Biochemist: This site on a bacterial mRNA interferase mixes exposed leucines with arginines and lysines. How does a minibinder cover greasy patches surrounded by charges that prefer water?

The target sequence is: MPSMISYSRGDVILVDIAFSGAVGHKRRPAVVISTDTFNSAGIKLIVSAITSNLTPPFRPGDSWLNDWRGAGLLKPSAVRGVGATVDKSEIIRKLGILSARDFAMIEDAIAEIPGFHR

The starting binder is: MLSKEEALKEAKKLFEASPFPESLDKVIEFFKEQGYEDIAEILEDAKKYFKNSEIMRNGVYAYLSGYYD

Backbone model:
Amino acid sequence: MPSMISYSRGDVILVDIAFSGAVGHKRRPAVVISTDTFNSAGIKLIVSAITSNLTPPFRPGDSWLNDWRGAGLLKPSAVRGVGATVDKSEIIRKLGILSARDFAMIEDAIAEIPGFHR
Amino acid sequence: MLSKEEALKEAKKLFEASPFPESLDKVIEFFKEQGYEDIAEILEDAKKYFKNSEIMRNGVYAYLSGYYD
């Protein structure tokens, strides 16, 4: 079940999971940020939530998508900088893939949170 | 007359009951009949943009599942 489906960095998926600060579980889009090596090694993925609520304030790591339509989304959307670990079994379906430009932008923004870029 | 939440649930049933892309046309008409012209416009814009029907089908499914604020 989980190990037979392959997910890649930049994939936009619909997941049924609670993100930080939420009460209960919601189905929402998320982008896979974990590496292909991590994704293939087990049942876990690391993802960042996608939101259509674009009102300030913006937090470190948050990024607005330039090409949300190309990613399979129907409204202007942003990626939250806060990540979550999900099981592949919690994925409902794949929606699309972020453009290379958008993924590079969120990657840089998220990397600033733990301070990985020097 | 249905609330937005009830209309989304009913539209999802309609969307799943018919073959795509005809199912999307039915959903658009349903929202127009219920008075949700803003939702109908979002779906019509998606029809104009997407060339890949699988991507459009999945995006509509996510929208009807109550994700978008």

Structural biologist: Every structure and binding outcome here is computed, and nothing is measured. Initially, the binder's third and fourth helices and adjoining loops cover target L14, L74 and L95, while its tail lies by target R28, P29 and S52. Each step modifies the best design so far, the template.

Biochemist: Is the Y61K, Y68P variant a poorer binder than the template?

Structural biologist: Yes, it is predicted to be poorer. In helix four, binder Y61 rests against target L14 and R93 and hydrogen-bonds to R27, while the tail's Y68 meets target S52 and K75. The variant has no reliable placement. Lysine may repel the arginines, or proline may constrain the tail.

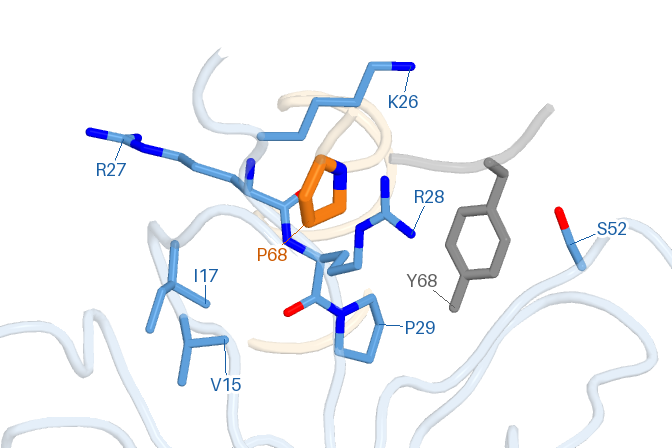
Y68P is overlaid on the earlier pose near target R27, P29 and S52, with the old side chain gray, the new orange and target residues blue. These views use one predicted model apiece and draw its polar contacts as dashes; only those that persist from model to model count as bonds in the text.

Biochemist: How does Y49W with Y61E look for binding?

Structural biologist: Poor; predicted binding deteriorates. Binder Y49, in helix three, leans on target R69, so two contacting tyrosines change together. The resulting pose is uncertain, and neither substitution can be blamed individually.

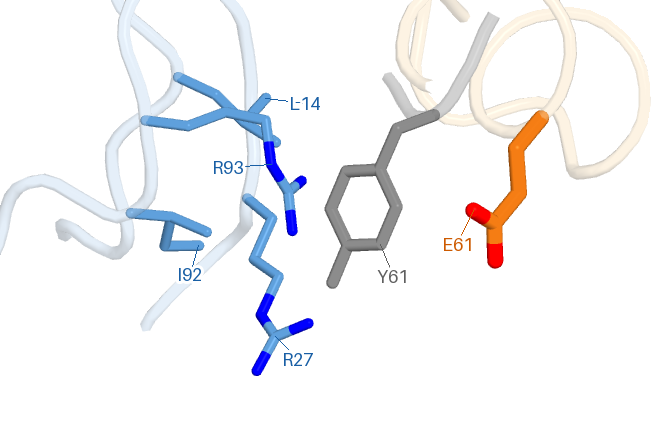
Y61E is shown beside target L14, R27 and R93.

Biochemist: True or false: with Y49G, the binder no longer binds as well as the template.

Structural biologist: False; it is expected to bind about as well. Glycine gives up most contact with target R69, suggesting the ring is dispensable. Binder V60 gains contact with target L74, while binder Y63 leaves target K75. The template stays.

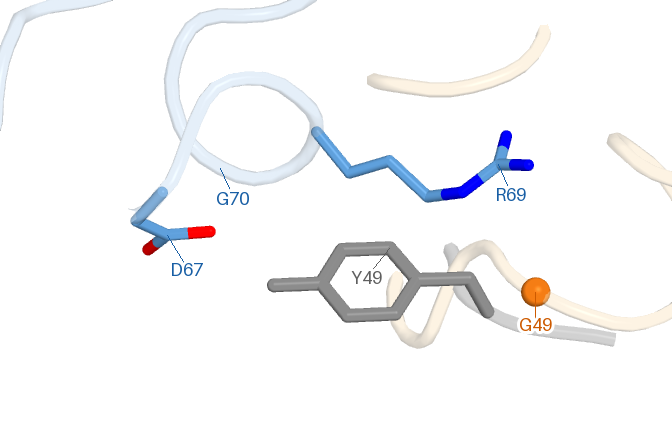
Y49G is shown near target D67, R69 and G70.

Biochemist: Would A62M strengthen the binder's grip?

Structural biologist: No, it weakens the modelled grip. Binder A62, in helix four, nestles against target L14 and L95. Methionine yields no dependable pose, perhaps because it is too long for that space.

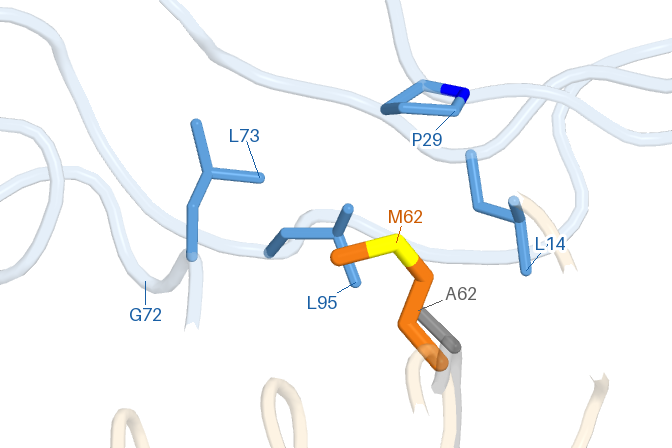
A62M is shown among target L14, L73 and L95.

Biochemist: Is the F50Y variant a poorer binder?

Structural biologist: No, it is predicted to be equivalent. Binder F50, in the loop after helix three, contacts target R69, G72 and L74. Tyrosine keeps the R69 contact and hydrogen-bonds to the target backbone at R69 and L73, plausibly offsetting the lost packing. The template keeps phenylalanine.

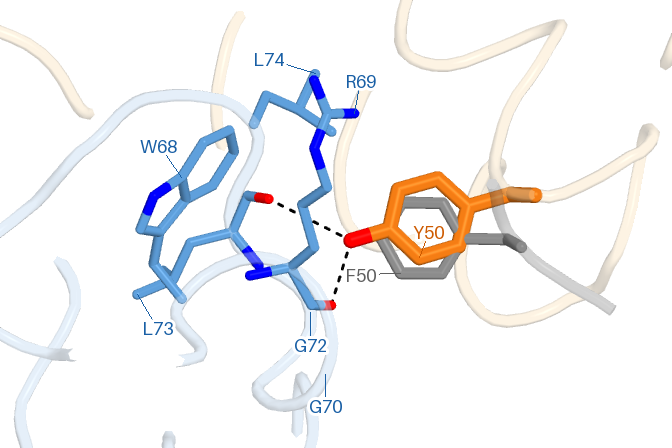
F50Y is shown with target R69, G72, L73 and L74.

Biochemist: How does Y49M look?

Structural biologist: Poor; computed binding declines. The ring against target R69 becomes a flexible chain, and no clear pose emerges. Since glycine is tolerated here, the contacts don't explain this.

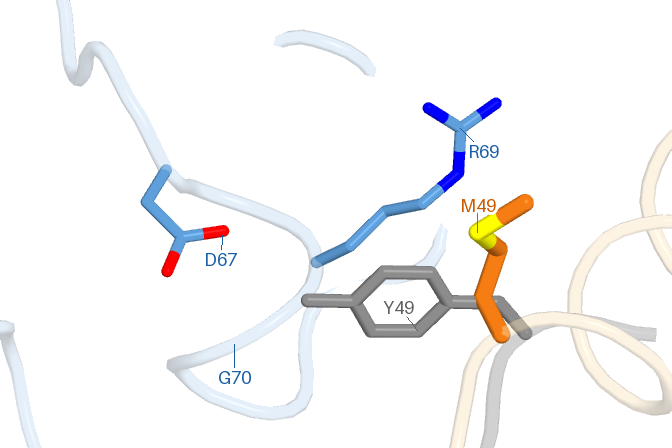
Y49M is shown near target D67, R69 and G70.

Biochemist: True or false: with S65E and Y68E, the binder falls short of the template.

Structural biologist: False; it is predicted to bind better. In helix four, binder S65 only grazes target R27, whereas E65 forms a salt bridge with target R93 and hydrogen-bonds to R27 through its own backbone. Binder E68 abandons tyrosine's contacts with target S52 and K75, just brushing R27 and R28. Acidic groups probably suit this basic surface, though their separate contributions are unknown. Both enter the template.

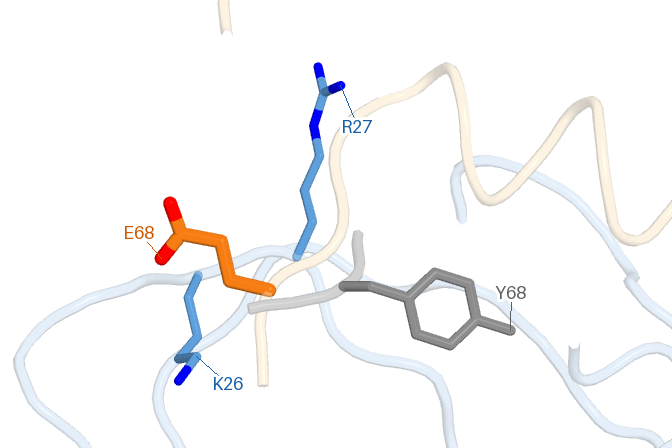
Y68E is shown near target K26 and R27.

Biochemist: Would F50L with A62F tighten the grip?

Structural biologist: No, the predicted grip is far weaker, with no trustworthy pose. Leucine removes the ring covering target G72 and L74, while phenylalanine may crowd target R93 and L95, which alanine now touches. Either could be responsible.

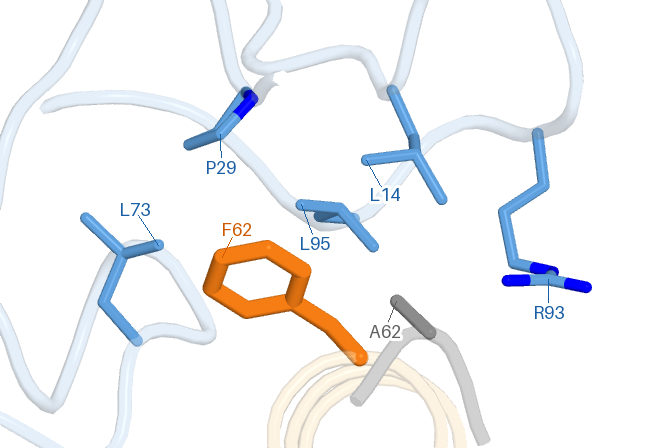
A62F is shown among target L14, R93 and L95.

Biochemist: Is the Y63K, E65R variant a poorer binder?

Structural biologist: Yes, far poorer in the prediction, and its placement is unresolved. Helix four loses the ring lying on target L74 and the carboxylate paired with target R93. Adding positive charges to face a basic surface may compound those losses.

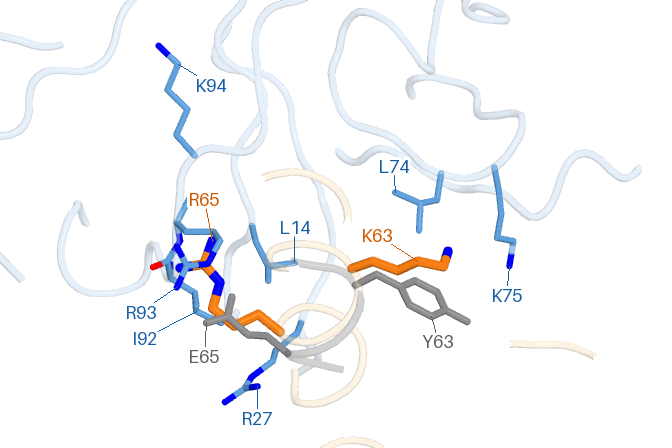
Y63K and E65R are shown near target R27, L74, K75 and R93.

Biochemist: How does Y61E alone look?

Structural biologist: Very promising: predicted binding improves greatly. In this template, binder Y61 simply lies against target R93; glutamate adds a salt bridge to it and contacts target L14. The pose shifts, bringing binder A46 onto target L74. Charge pairing is a likely reason, and Y61E is kept. Its earlier showing may reflect the accompanying Y49W or the different template.

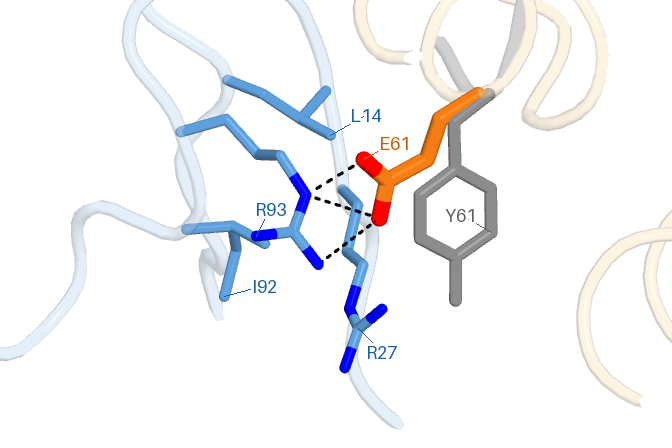
Y61E is shown with target L14, R27, I92 and R93.

Biochemist: True or false: with K4E, the binder binds less well.

Structural biologist: False; modelled binding improves, and K4E joins the template. Neither residue at this first-helix position makes lasting target contact. Elsewhere, binder E65 gains a salt bridge with target R27, and the binder's backbone hydrogen bonding to target S52 passes from Y67 to E68. A more negative overall charge might help, but no direct contact explains the gain.

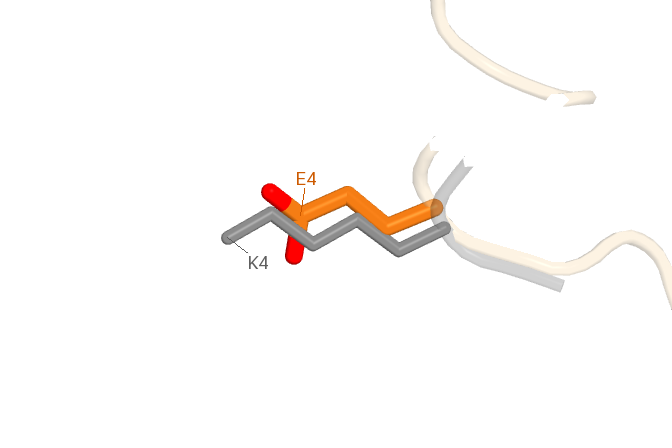
K4E is shown with no target residue close enough to draw.

Biochemist: Would D69S strengthen the grip?

Structural biologist: No, it is expected to weaken it. The binder's terminal D69 touches target F19, forms a salt bridge with R28 and makes backbone hydrogen bonds to T51 and R80. In a shifted pose, serine instead meets target P29 and hydrogen-bonds to S52, apparently an inadequate exchange.

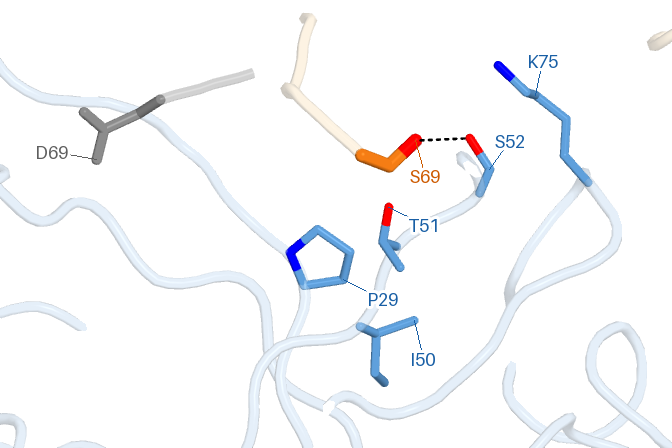
D69S is shown near target P29, T51 and S52.

Biochemist: Is the K12E variant a poorer binder?

Structural biologist: Yes, it is computed to be far poorer. Binder K12, in helix one, sits near target R27, so reversing its charge might seem to relieve repulsion. Yet the variant finds no convincing pose, and the contacts don't say why.

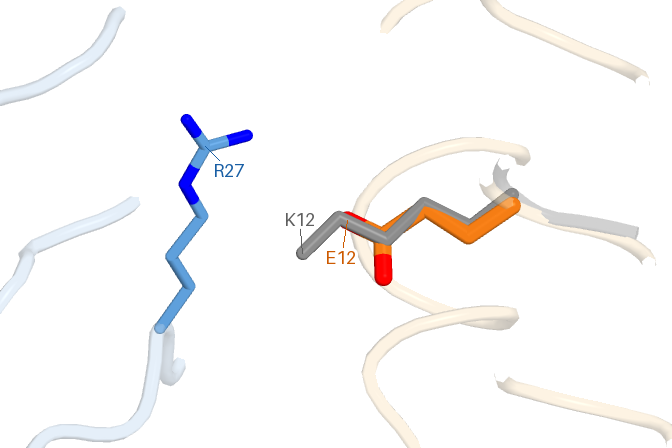
K12E is shown beside target R27.

Biochemist: How does D69Q look?

Structural biologist: Poor; predicted binding drops. The pose moves, and glutamine settles against target P29, T51 and S52, hydrogen-bonding to the latter two. Like serine, it loses aspartate's salt bridge with target R28, suggesting that charge matters here.

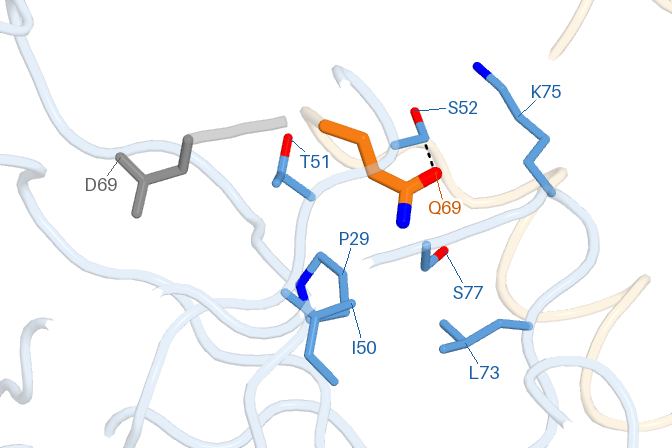
D69Q is shown with target P29, T51 and S52.

Biochemist: True or false: with E65M, the binder no longer matches the template.

Structural biologist: True, it is predicted to bind far less well. In a shifted pose, methionine touches target I92 and its backbone hydrogen-bonds to target R27, but glutamate's salt bridge to R27 is gone. Nonpolar contact seems a poor replacement.

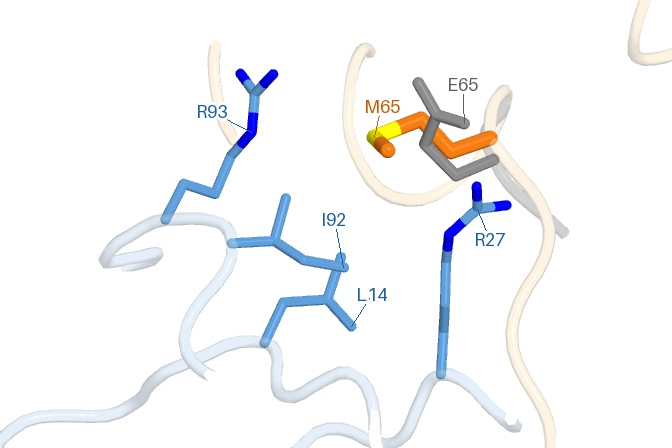
E65M is shown near target R27, I92 and R93.

Biochemist: Would G66W with E68M strengthen the grip?

Structural biologist: No, the modelled grip weakens greatly, leaving no credible pose. In the binder's tail, G66 skims target S52 and K75, and the backbone of binder E68 hydrogen-bonds to target S52. Tryptophan may crowd or stiffen the tail, while methionine removes a negative charge; these effects can't be separated.

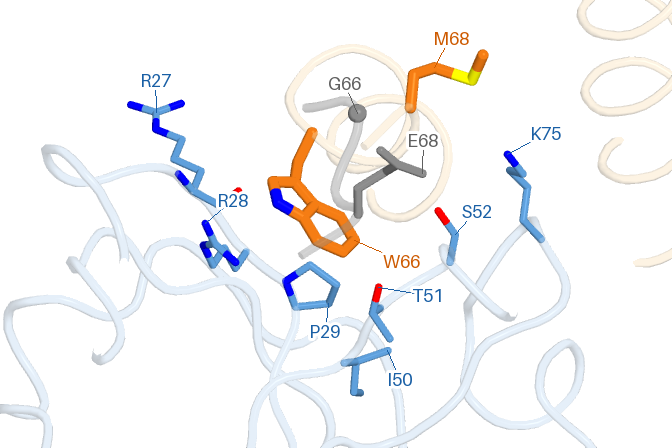
G66W and E68M are shown near target R28, S52 and K75.

Biochemist: Which design comes out best overall?

Structural biologist: The one carrying K4E, Y61E, S65E and Y68E. It is predicted to bind far better than the starting design, with a confidently modelled interface.

Its sequence is: MLSEEEALKEAKKLFEASPFPESLDKVIEFFKEQGYEDIAEILEDAKKYFKNSEIMRNGVEAYLEGYED

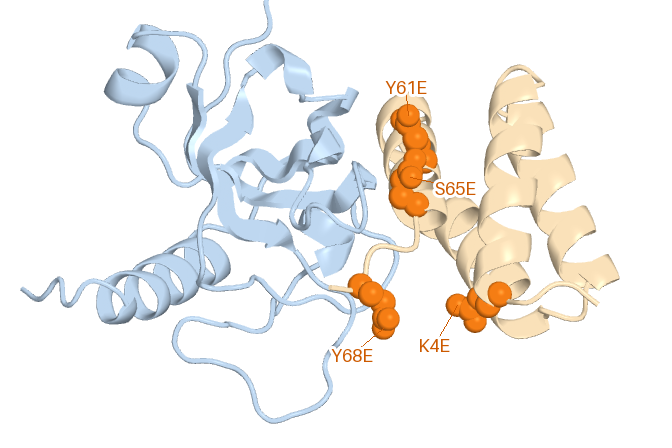
The whole complex shows the target in pale blue and the binder in pale orange, with the K4E, Y61E, S65E and Y68E side chains as orange spheres.

Biochemist: So what does this target want from a binder?

Structural biologist: The predictions favor carboxylates facing its arginines: binder E61 with target R93, E65 with R27, and D69 with R28. Alongside them, they favor a small A62 against target L14 and L95, and retaining the binder's aromatic F50 and Y63 over target L74, with tyrosine tolerated at 50. Binder Y67 spreads across target P29, I50 and K75, though no substitution tests it.

They disfavor neutral replacements for binder E65 or D69, bulk at 62 and methionine at 49. Positive charges at binder 61, 63 or 65 and tryptophan at 66 also look unfavorable, but only on evidence from paired substitutions. Acidity isn't welcome everywhere, either: the predictions favor glutamate at binder position 4, but lysine over glutamate at 12.